A tryptophan sits on a helix at this site, with a second tryptophan one turn away and acidic loops and strands nearby. Our target is a bacterial BON domain-containing protein, and our binder is an antibody Fv.

Target: MANELDRPMVYQIRVEGHLGPKWTDWFGGMTVTLEDDGETLLTGPVVDQAALHGLLRKVRDLGMPLISAVRVNPPRRTPPTPKSKLREEKER

Starting design: VH: QVQLVQSGAEVKKPGASVKVSCKAFGYTFTHFFIHWVRQAPGQGLEWVGWIAPLRGITRYAQKFQGRVTMTRDTSISTAYMELSRLRSDDTAVYYCARPDPGLGPGSLVYWGQGTMVTVSS VL: DIQMTQSPSSVSASVGDRVTIACQASQSVLSLLNWYQQRPGKAPQLLIYKASNLQSGVPSRFSGSGSGTDFTLTINSLQPEDFATYYCQQPLPSYSTFGGGTKLEIK

Predicted structure:
Amino acid sequence: MANELDRPMVYQIRVEGHLGPKWTDWFGGMTVTLEDDGETLLTGPVVDQAALHGLLRKVRDLGMPLISAVRVNPPRRTPPTPKSKLREEKER
Amino acid sequence: QVQLVQSGAEVKKPGASVKVSCKAFGYTFTHFFIHWVRQAPGQGLEWVGWIAPLRGITRYAQKFQGRVTMTRDTSISTAYMELSRLRSDDTAVYYCARPDPGLGPGSLVYWGQGTMVTVSS
Amino acid sequence: DIQMTQSPSSVSASVGDRVTIACQASQSVLSLLNWYQQRPGKAPQLLIYKASNLQSGVPSRFSGSGSGTDFTLTINSLQPEDFATYYCQQPLPSYSTFGGGTKLEIK
Repeated sequence: MANELDRPMVYQIRVEGHLGPKWTDWFGGMTVTLEDDGETLLTGPVVDQAALHGLLRKVRDLGMPLISAVRVNPPRRTPPTPKSKLREEKER
Repeated sequence: QVQLVQSGAEVKKPGASVKVSCKAFGYTFTHFFIHWVRQAPGQGLEWVGWIAPLRGITRYAQKFQGRVTMTRDTSISTAYMELSRLRSDDTAVYYCARPDPGLGPGSLVYWGQGTMVTVSS
Repeated sequence: DIQMTQSPSSVSASVGDRVTIACQASQSVLSLLNWYQQRPGKAPQLLIYKASNLQSGVPSRFSGSGSGTDFTLTINSLQPEDFATYYCQQPLPSYSTFGGGTKLEIK
């Protein structure tokens, strides 16, 4: 019980519009994924509720529309997918 | 090359509406916001708002809330700004602009040529 | 809303001069502050983003500094093509705002 409560939960935060991958540091190291449909997915561990609210405030302050904020099961290791190749350098 | 091409100049009477178009070229239209910025003759820049083209979500400056409507047609990569109940102080050049995501969502790198809207009786 | 106050509203200077333009925000914008140049009859062009970063193609005689509420744009060794109006912008998408502008006249 204590071990599960101590582990950070992984969140996926989805916003409309592309936000370049250089914004990782703004969001405390969240992985920035550019989706083909024109959304940005922020993925990463969030240590507690205060950290989550801080990230959501950063999204609000950036002004991009929030689509969803979803807590996910412990991350699964997956191979890179074709979608990961649609990062900002293609948009330049 | 990224390019934004706007509709031509408009002359309107007070109380009318105007709809300005902004056609986007050289990029995937739904990936980026379109901002609208106006400039009255001899005056500074004034932010009007933006539209996020994928879902059509908008944000307007409070001054224009209730008079401005921003829309888009993704099939022709075109954004629109409609301003209603025109007054003489709405006379301005209206620009559309697109940010560069690496520089920030409000960092406007690409600008249309501007559309002059003249409101006179 | 965050108000942006620019000073001076205009300045006359000679080629080769150093010019400094100030921009003050009514509340902290951290380092999220842009500078634009607008030549007569043209759309604005981004010069500086995030307070101090030069946009691609901008000559190195331009520089920006500041954080929080107080920002400056400096033009070293003024050139004839620098005749323009300069605007600061806080680019927060909730309510983006521009300063009132500084018109630079070359003598």

Every structure and binding outcome here is computed, and none is measured. Numbering runs sequentially along each chain. Binder residues are labelled heavy or light; unlabelled ones are the target's. Each mutant is built on the best design so far, the template, which changes only when a mutant beats it.

## Mutant 1

We begin in CDR-H2 with heavy W50F+L54Y. The tryptophan rests on P65; the leucine touches E16, D37 and G38, its backbone hydrogen-bonding to E16. With these replacements, predicted binding is about unchanged. Phenylalanine still covers P65, while tyrosine keeps only D37. New contacts from heavy H31 and heavy F33 may compensate.

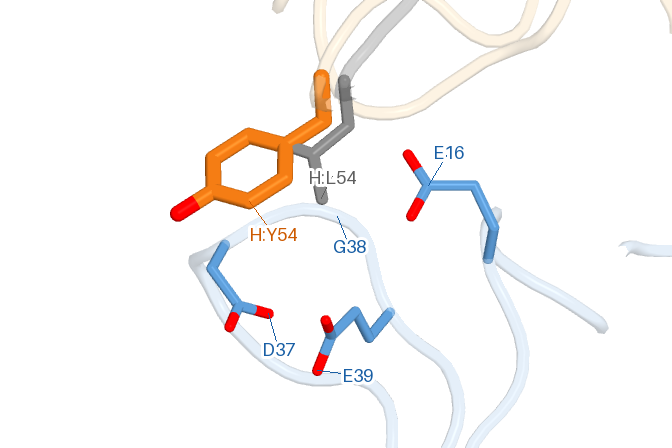
Heavy L54Y near E16, D37, G38 and E39, with the old side chain gray, the new orange and target residues blue. Only one of the repeated predictions is pictured each time, with dashes for its possible hydrogen bonds; the text counts only contacts that most of the models share.

## Mutant 2

Light P93R replaces a CDR-L3 proline lying against L62 and G63. This mutant is predicted to bind far more tightly, and becomes the template. Arginine forms a backbone-to-backbone hydrogen bond and a salt bridge with D61, despite lying against positive R60, and contacts appear elsewhere too. Proline has no backbone NH, so its removal plausibly allows the backbone pairing.

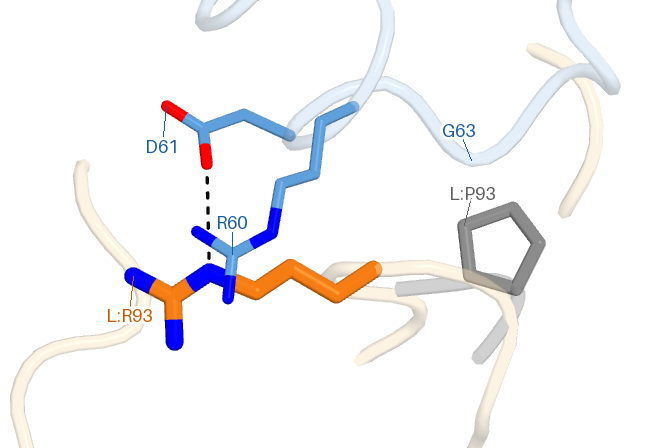
Light P93R near R60, D61 and G63, with the old binder overlaid on the new pose.

## Mutant 3

Light R93Q swaps that arginine, with its bridge to D61, for a neutral amide. Against the template, it ranks lower for predicted binding. The backbone bond survives, but the bridge goes, as do hydrogen bonds from heavy T30 to D37 and heavy H31 to H18. Charge may therefore be only part of the explanation.

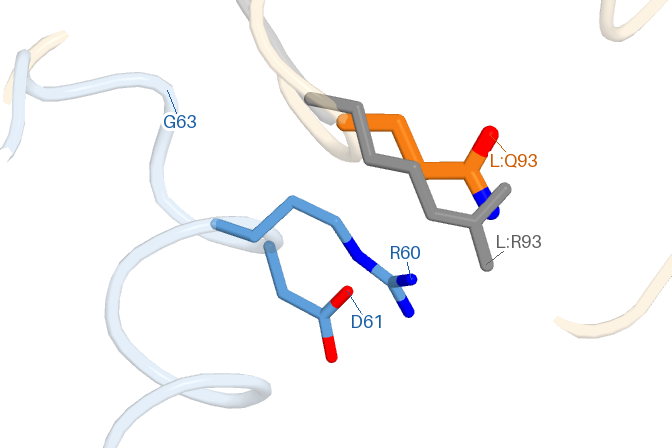
Light R93Q beside R60, D61 and G63.

## Mutant 4

Light L30Y+L92Y changes two leucines touching D61, in CDR-L1 and CDR-L3; the first also meets W26. The mutant is modelled as a comparably effective binder. Light Y92 hydrogen-bonds to D61 while light Y30 nearly loses contact, perhaps an even trade.

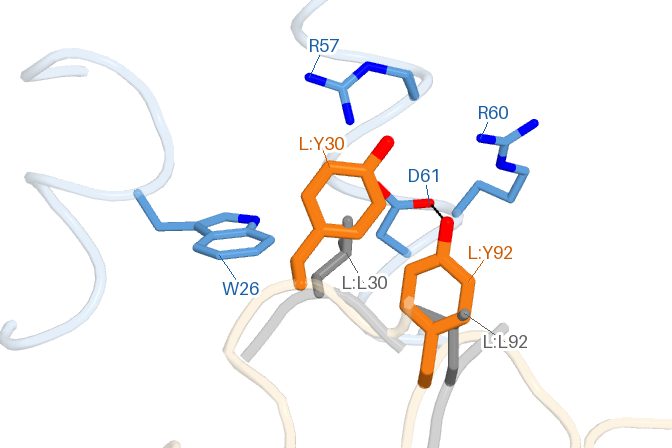
Light L30Y+L92Y with W26, R57, R60 and D61.

## Mutant 5

In CDR-H3, heavy G102D+L103Y replaces a glycine whose backbone bonds to W23 and a leucine grazing K22 and W23. The mutant is expected to associate more readily, and we carry both replacements forward. Aspartate keeps the bond and forms salt bridges with K22 and R92, though near negative E88; tyrosine only brushes W23. Charge pairing may help, but neither replacement is tested alone.

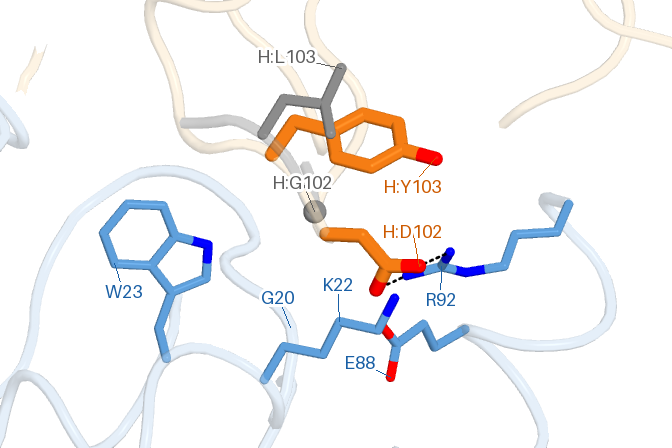
Heavy G102D+L103Y among G20, K22, W23, E88 and R92.

## Mutant 6

Heavy F32H+D102Q changes that bridging aspartate and a CDR-H1 phenylalanine resting on H18 and E91. If we introduce both, the prediction is little change. Histidine only skims H18, and glutamine loses the bridges but keeps the backbone bond to W23. The negative charge thus seems dispensable.

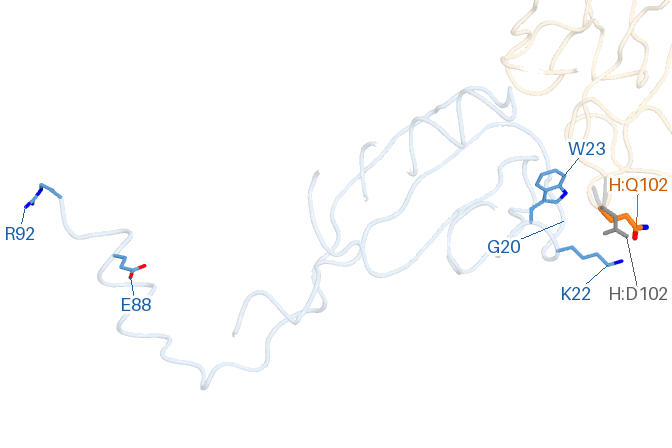
Heavy D102Q with K22, W23, E88 and R92.

## Mutant 7

Now take heavy H31W + light S94G. The CDR-H1 histidine lies against H18 and G38, hydrogen-bonding to H18, D36 and E91; the CDR-L3 serine bonds to the G63 backbone. This mutant is predicted to bind more tightly, and becomes the template. Tryptophan keeps the bonds to the H18 and D36 backbones and adds packing against D36, while glycine gives up the G63 bond. Either the broader ring or a more flexible light loop could be responsible.

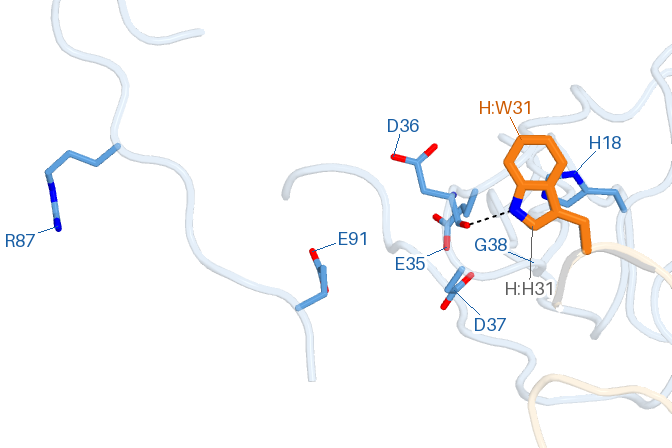
Heavy H31W beside H18, D36, G38 and E91.

## Mutant 8

Heavy W31Y + light Y95F changes the ring covering H18, D36 and G38, plus a CDR-L3 tyrosine with no lasting contact. Its computed binding ranks about level with the template's. Heavy Y31 retains the contacts and adds D37, while light F95 stays unengaged. A smaller aromatic apparently serves here.

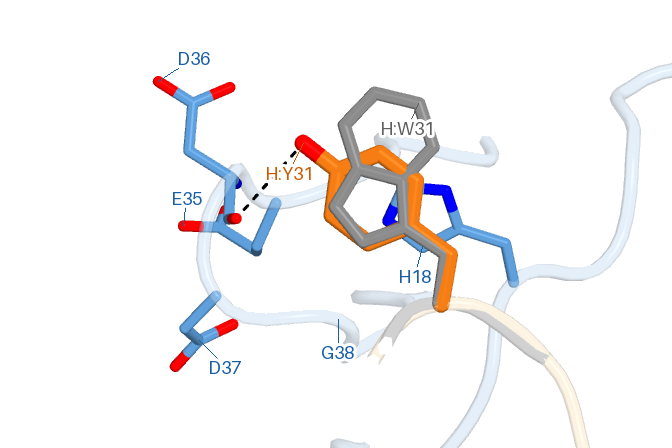
Heavy W31Y against H18, D36, D37 and G38.

## Mutant 9

Heavy F32I + light R93G removes a ring on H18 and the side chain bridging to D61. The result is predicted to be about as effective a binder. Isoleucine hardly reaches H18, and glycine keeps just the backbone bond to D61. That bond may matter more than the bridge, although it cannot explain why glutamine fares worse.

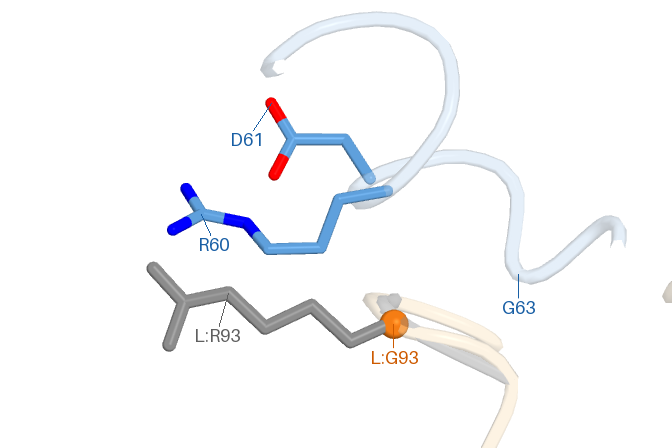
Light R93G near R60, D61 and G63.

## Mutant 10

Heavy W31R + light L32F replaces the tryptophan on H18, D36 and G38, and a CDR-L1 leucine nestled against W23, W26 and L62. We expect this mutant to associate less readily. Arginine adds a salt bridge to D36, but phenylalanine trades W23 for D61, which light L30 loses. Disturbed light-chain packing is one possible cause; the arginine is another.

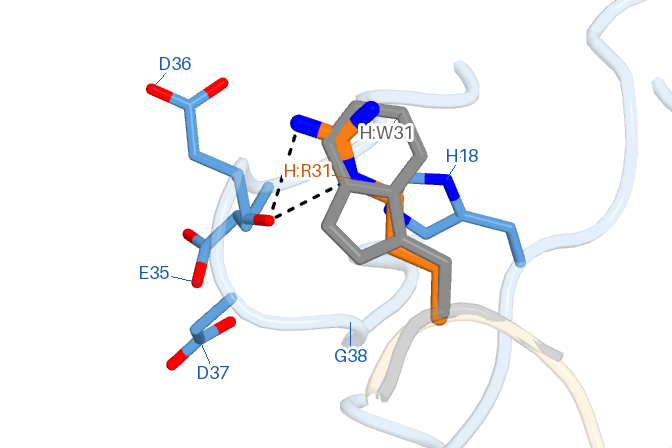
Heavy W31R with H18, D36 and G38.

## Mutant 11

Heavy W31H+Y103S replaces the same tryptophan and the tyrosine brushing W23. With both in place, predicted binding hardly moves. Histidine keeps the packing and adds a hydrogen bond to H18, while serine remains marginal. Neither large ring appears essential.

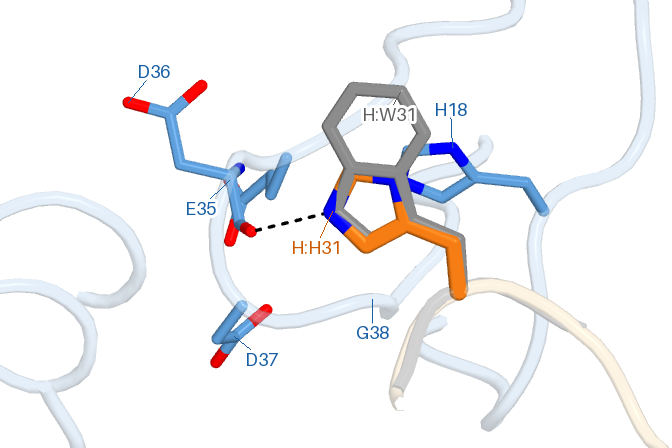
Heavy W31H beside H18, D36 and G38.

## Mutant 12

Heavy P101S+D102E alters CDR-H3, where proline touches L19 and aspartate touches K22. The mutant is expected to bind about as well as the template. Serine adds H18 and glutamate forms a salt bridge with K22. The backbone bonds to G20 and W23 persist, which may explain the tolerance.

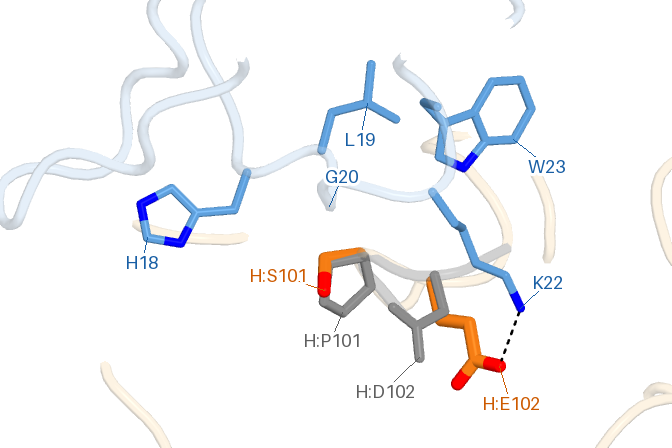
Heavy P101S+D102E along H18, L19, G20, K22 and W23.

## Mutant 13

In CDR-L1, light L30K+S31M replaces the leucine on W26 and D61 and a serine grazing W26. Compared with the template, it ranks about equally for predicted binding. Methionine makes no stable contact. Lysine bridges to D61, but leaves W26 and approaches positive R60, effects that may cancel.

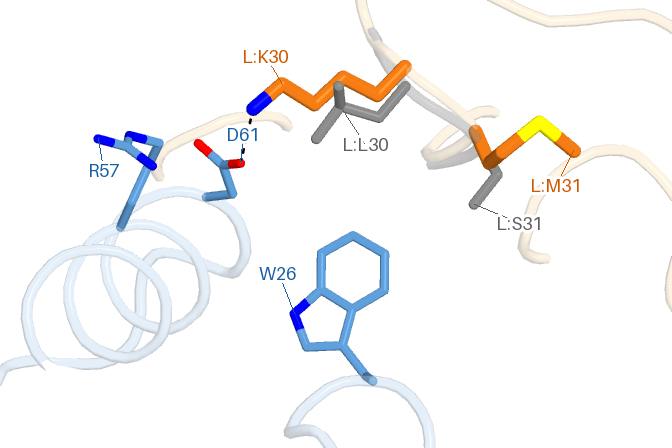
Light L30K+S31M near W26, R57 and D61.

## Mutant 14

Heavy F32H, now alone, replaces the phenylalanine on H18. It is modelled as a similarly effective binder. Histidine scarcely meets H18, but heavy P101 picks up that contact, possibly compensating.

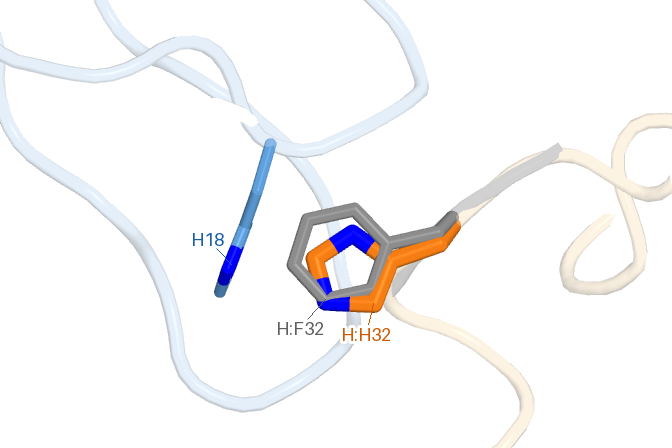
Heavy F32H beside H18.

## Mutant 15

Light R93P+G94S replaces the arginine paired with D61 and the glycine skimming L62 and G63. This mutant is predicted to associate far less readily. Both the backbone bond and the bridge to D61 vanish; light L30 also loses D61, and light L32 loses L62. Because an earlier template accommodates the serine, proline is the likelier cause.

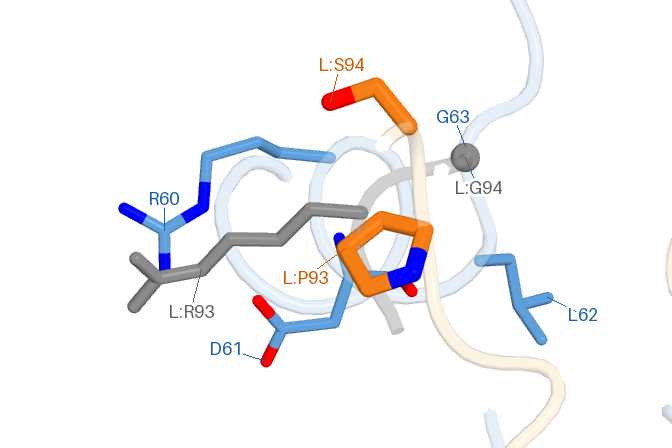
Light R93P+G94S with R60, D61, L62 and G63.

## Mutant 16

Heavy L54Y + light Y49W changes the leucine on E16, D37 and E39, and a framework tyrosine just reaching K22. If we make both replacements, the forecast for binding is little change. Heavy Y54 loses E39 and its backbone bond to E16, while light W49 settles against W23, perhaps offsetting the loss.

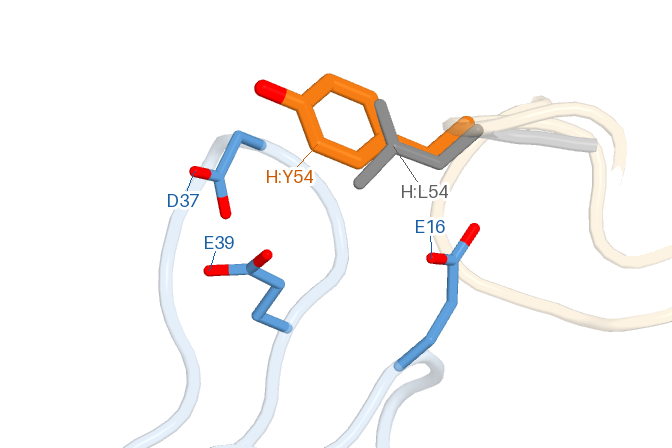
Heavy L54Y near E16, D37 and E39.

## Mutant 17

Heavy P53A + light R93K replaces a CDR-H2 proline grazing E16 and the arginine bridging to D61. The mutant is predicted to bind about as tightly as the template. Alanine stays peripheral, and lysine keeps the backbone bond without the bridge, again suggesting the bridge is optional.

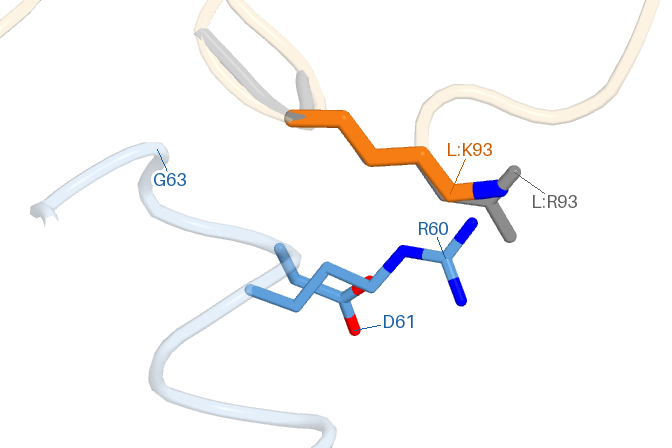
Light R93K beside R60, D61 and G63.

## Mutant 18

Heavy A52R + light Y49N changes a CDR-H2 alanine tucked against E16 and the framework tyrosine near K22. Against the template, it ranks lower for computed binding. Arginine gains a bridge to E16 and a bond to G38, yet heavy W50 leaves P65, and heavy T30 and heavy L54 lose hydrogen bonds. Its bulk may displace these neighbours, though the asparagine, which only brushes W23, could contribute.

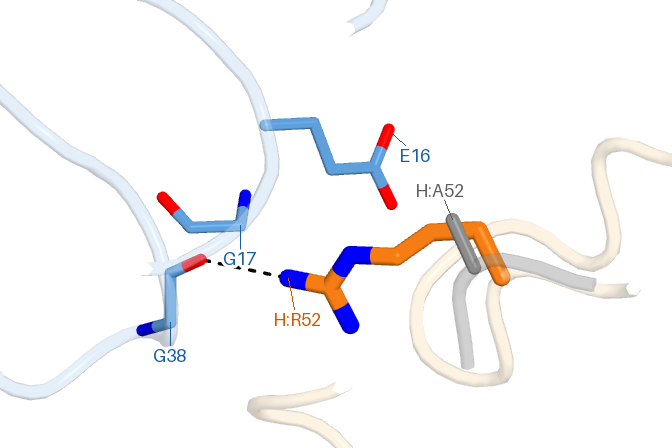
Heavy A52R with E16, G17 and G38.

## What the target wants

The best design is mutant 7, carrying heavy H31W+G102D+L103Y and light P93R+S94G. It is predicted to bind far better than the start, with a confidently modelled interface.

Final design: VH: QVQLVQSGAEVKKPGASVKVSCKAFGYTFTWFFIHWVRQAPGQGLEWVGWIAPLRGITRYAQKFQGRVTMTRDTSISTAYMELSRLRSDDTAVYYCARPDPDYGPGSLVYWGQGTMVTVSS VL: DIQMTQSPSSVSASVGDRVTIACQASQSVLSLLNWYQQRPGKAPQLLIYKASNLQSGVPSRFSGSGSGTDFTLTINSLQPEDFATYYCQQPLRGYSTFGGGTKLEIK

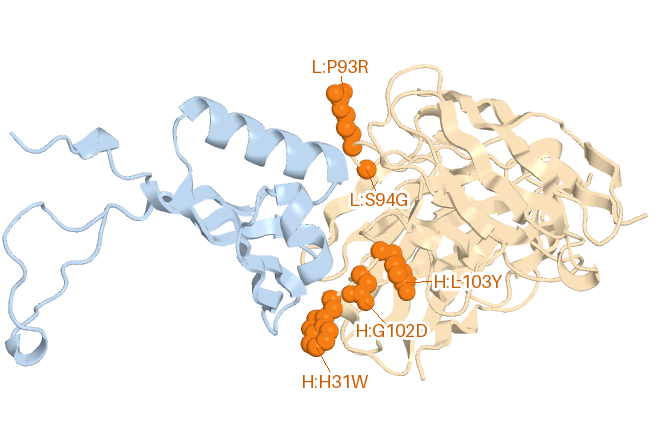
The final complex, with the target pale blue, the binder pale orange and side chains that differ from the start as orange spheres.

Above all, the predictions favor backbone pairing between light 93 and D61. Arginine suits that position, lysine and glycine are tolerated in double mutants, glutamine does worse, and proline is the one to avoid.

They also favor an aromatic ring at heavy 31 against H18, D36 and G38, and leucine at light 32 against the two tryptophans and L62. CDR-H3 holds G20 and W23 through its backbone and accepts several side chains at heavy 101 to 103. Hydrophobic residues at heavy 33, 50 and 57 cover P65, and heavy R55 pairs with E16 and E39, though of these only heavy 50 is varied.

Extra salt bridges are no dependable route to better predicted binding: both mutants placing arginine at heavy 31 or 52 gain one and still lose ground. The predictions favor keeping heavy 52 small and preserving the backbone bonds and close packing.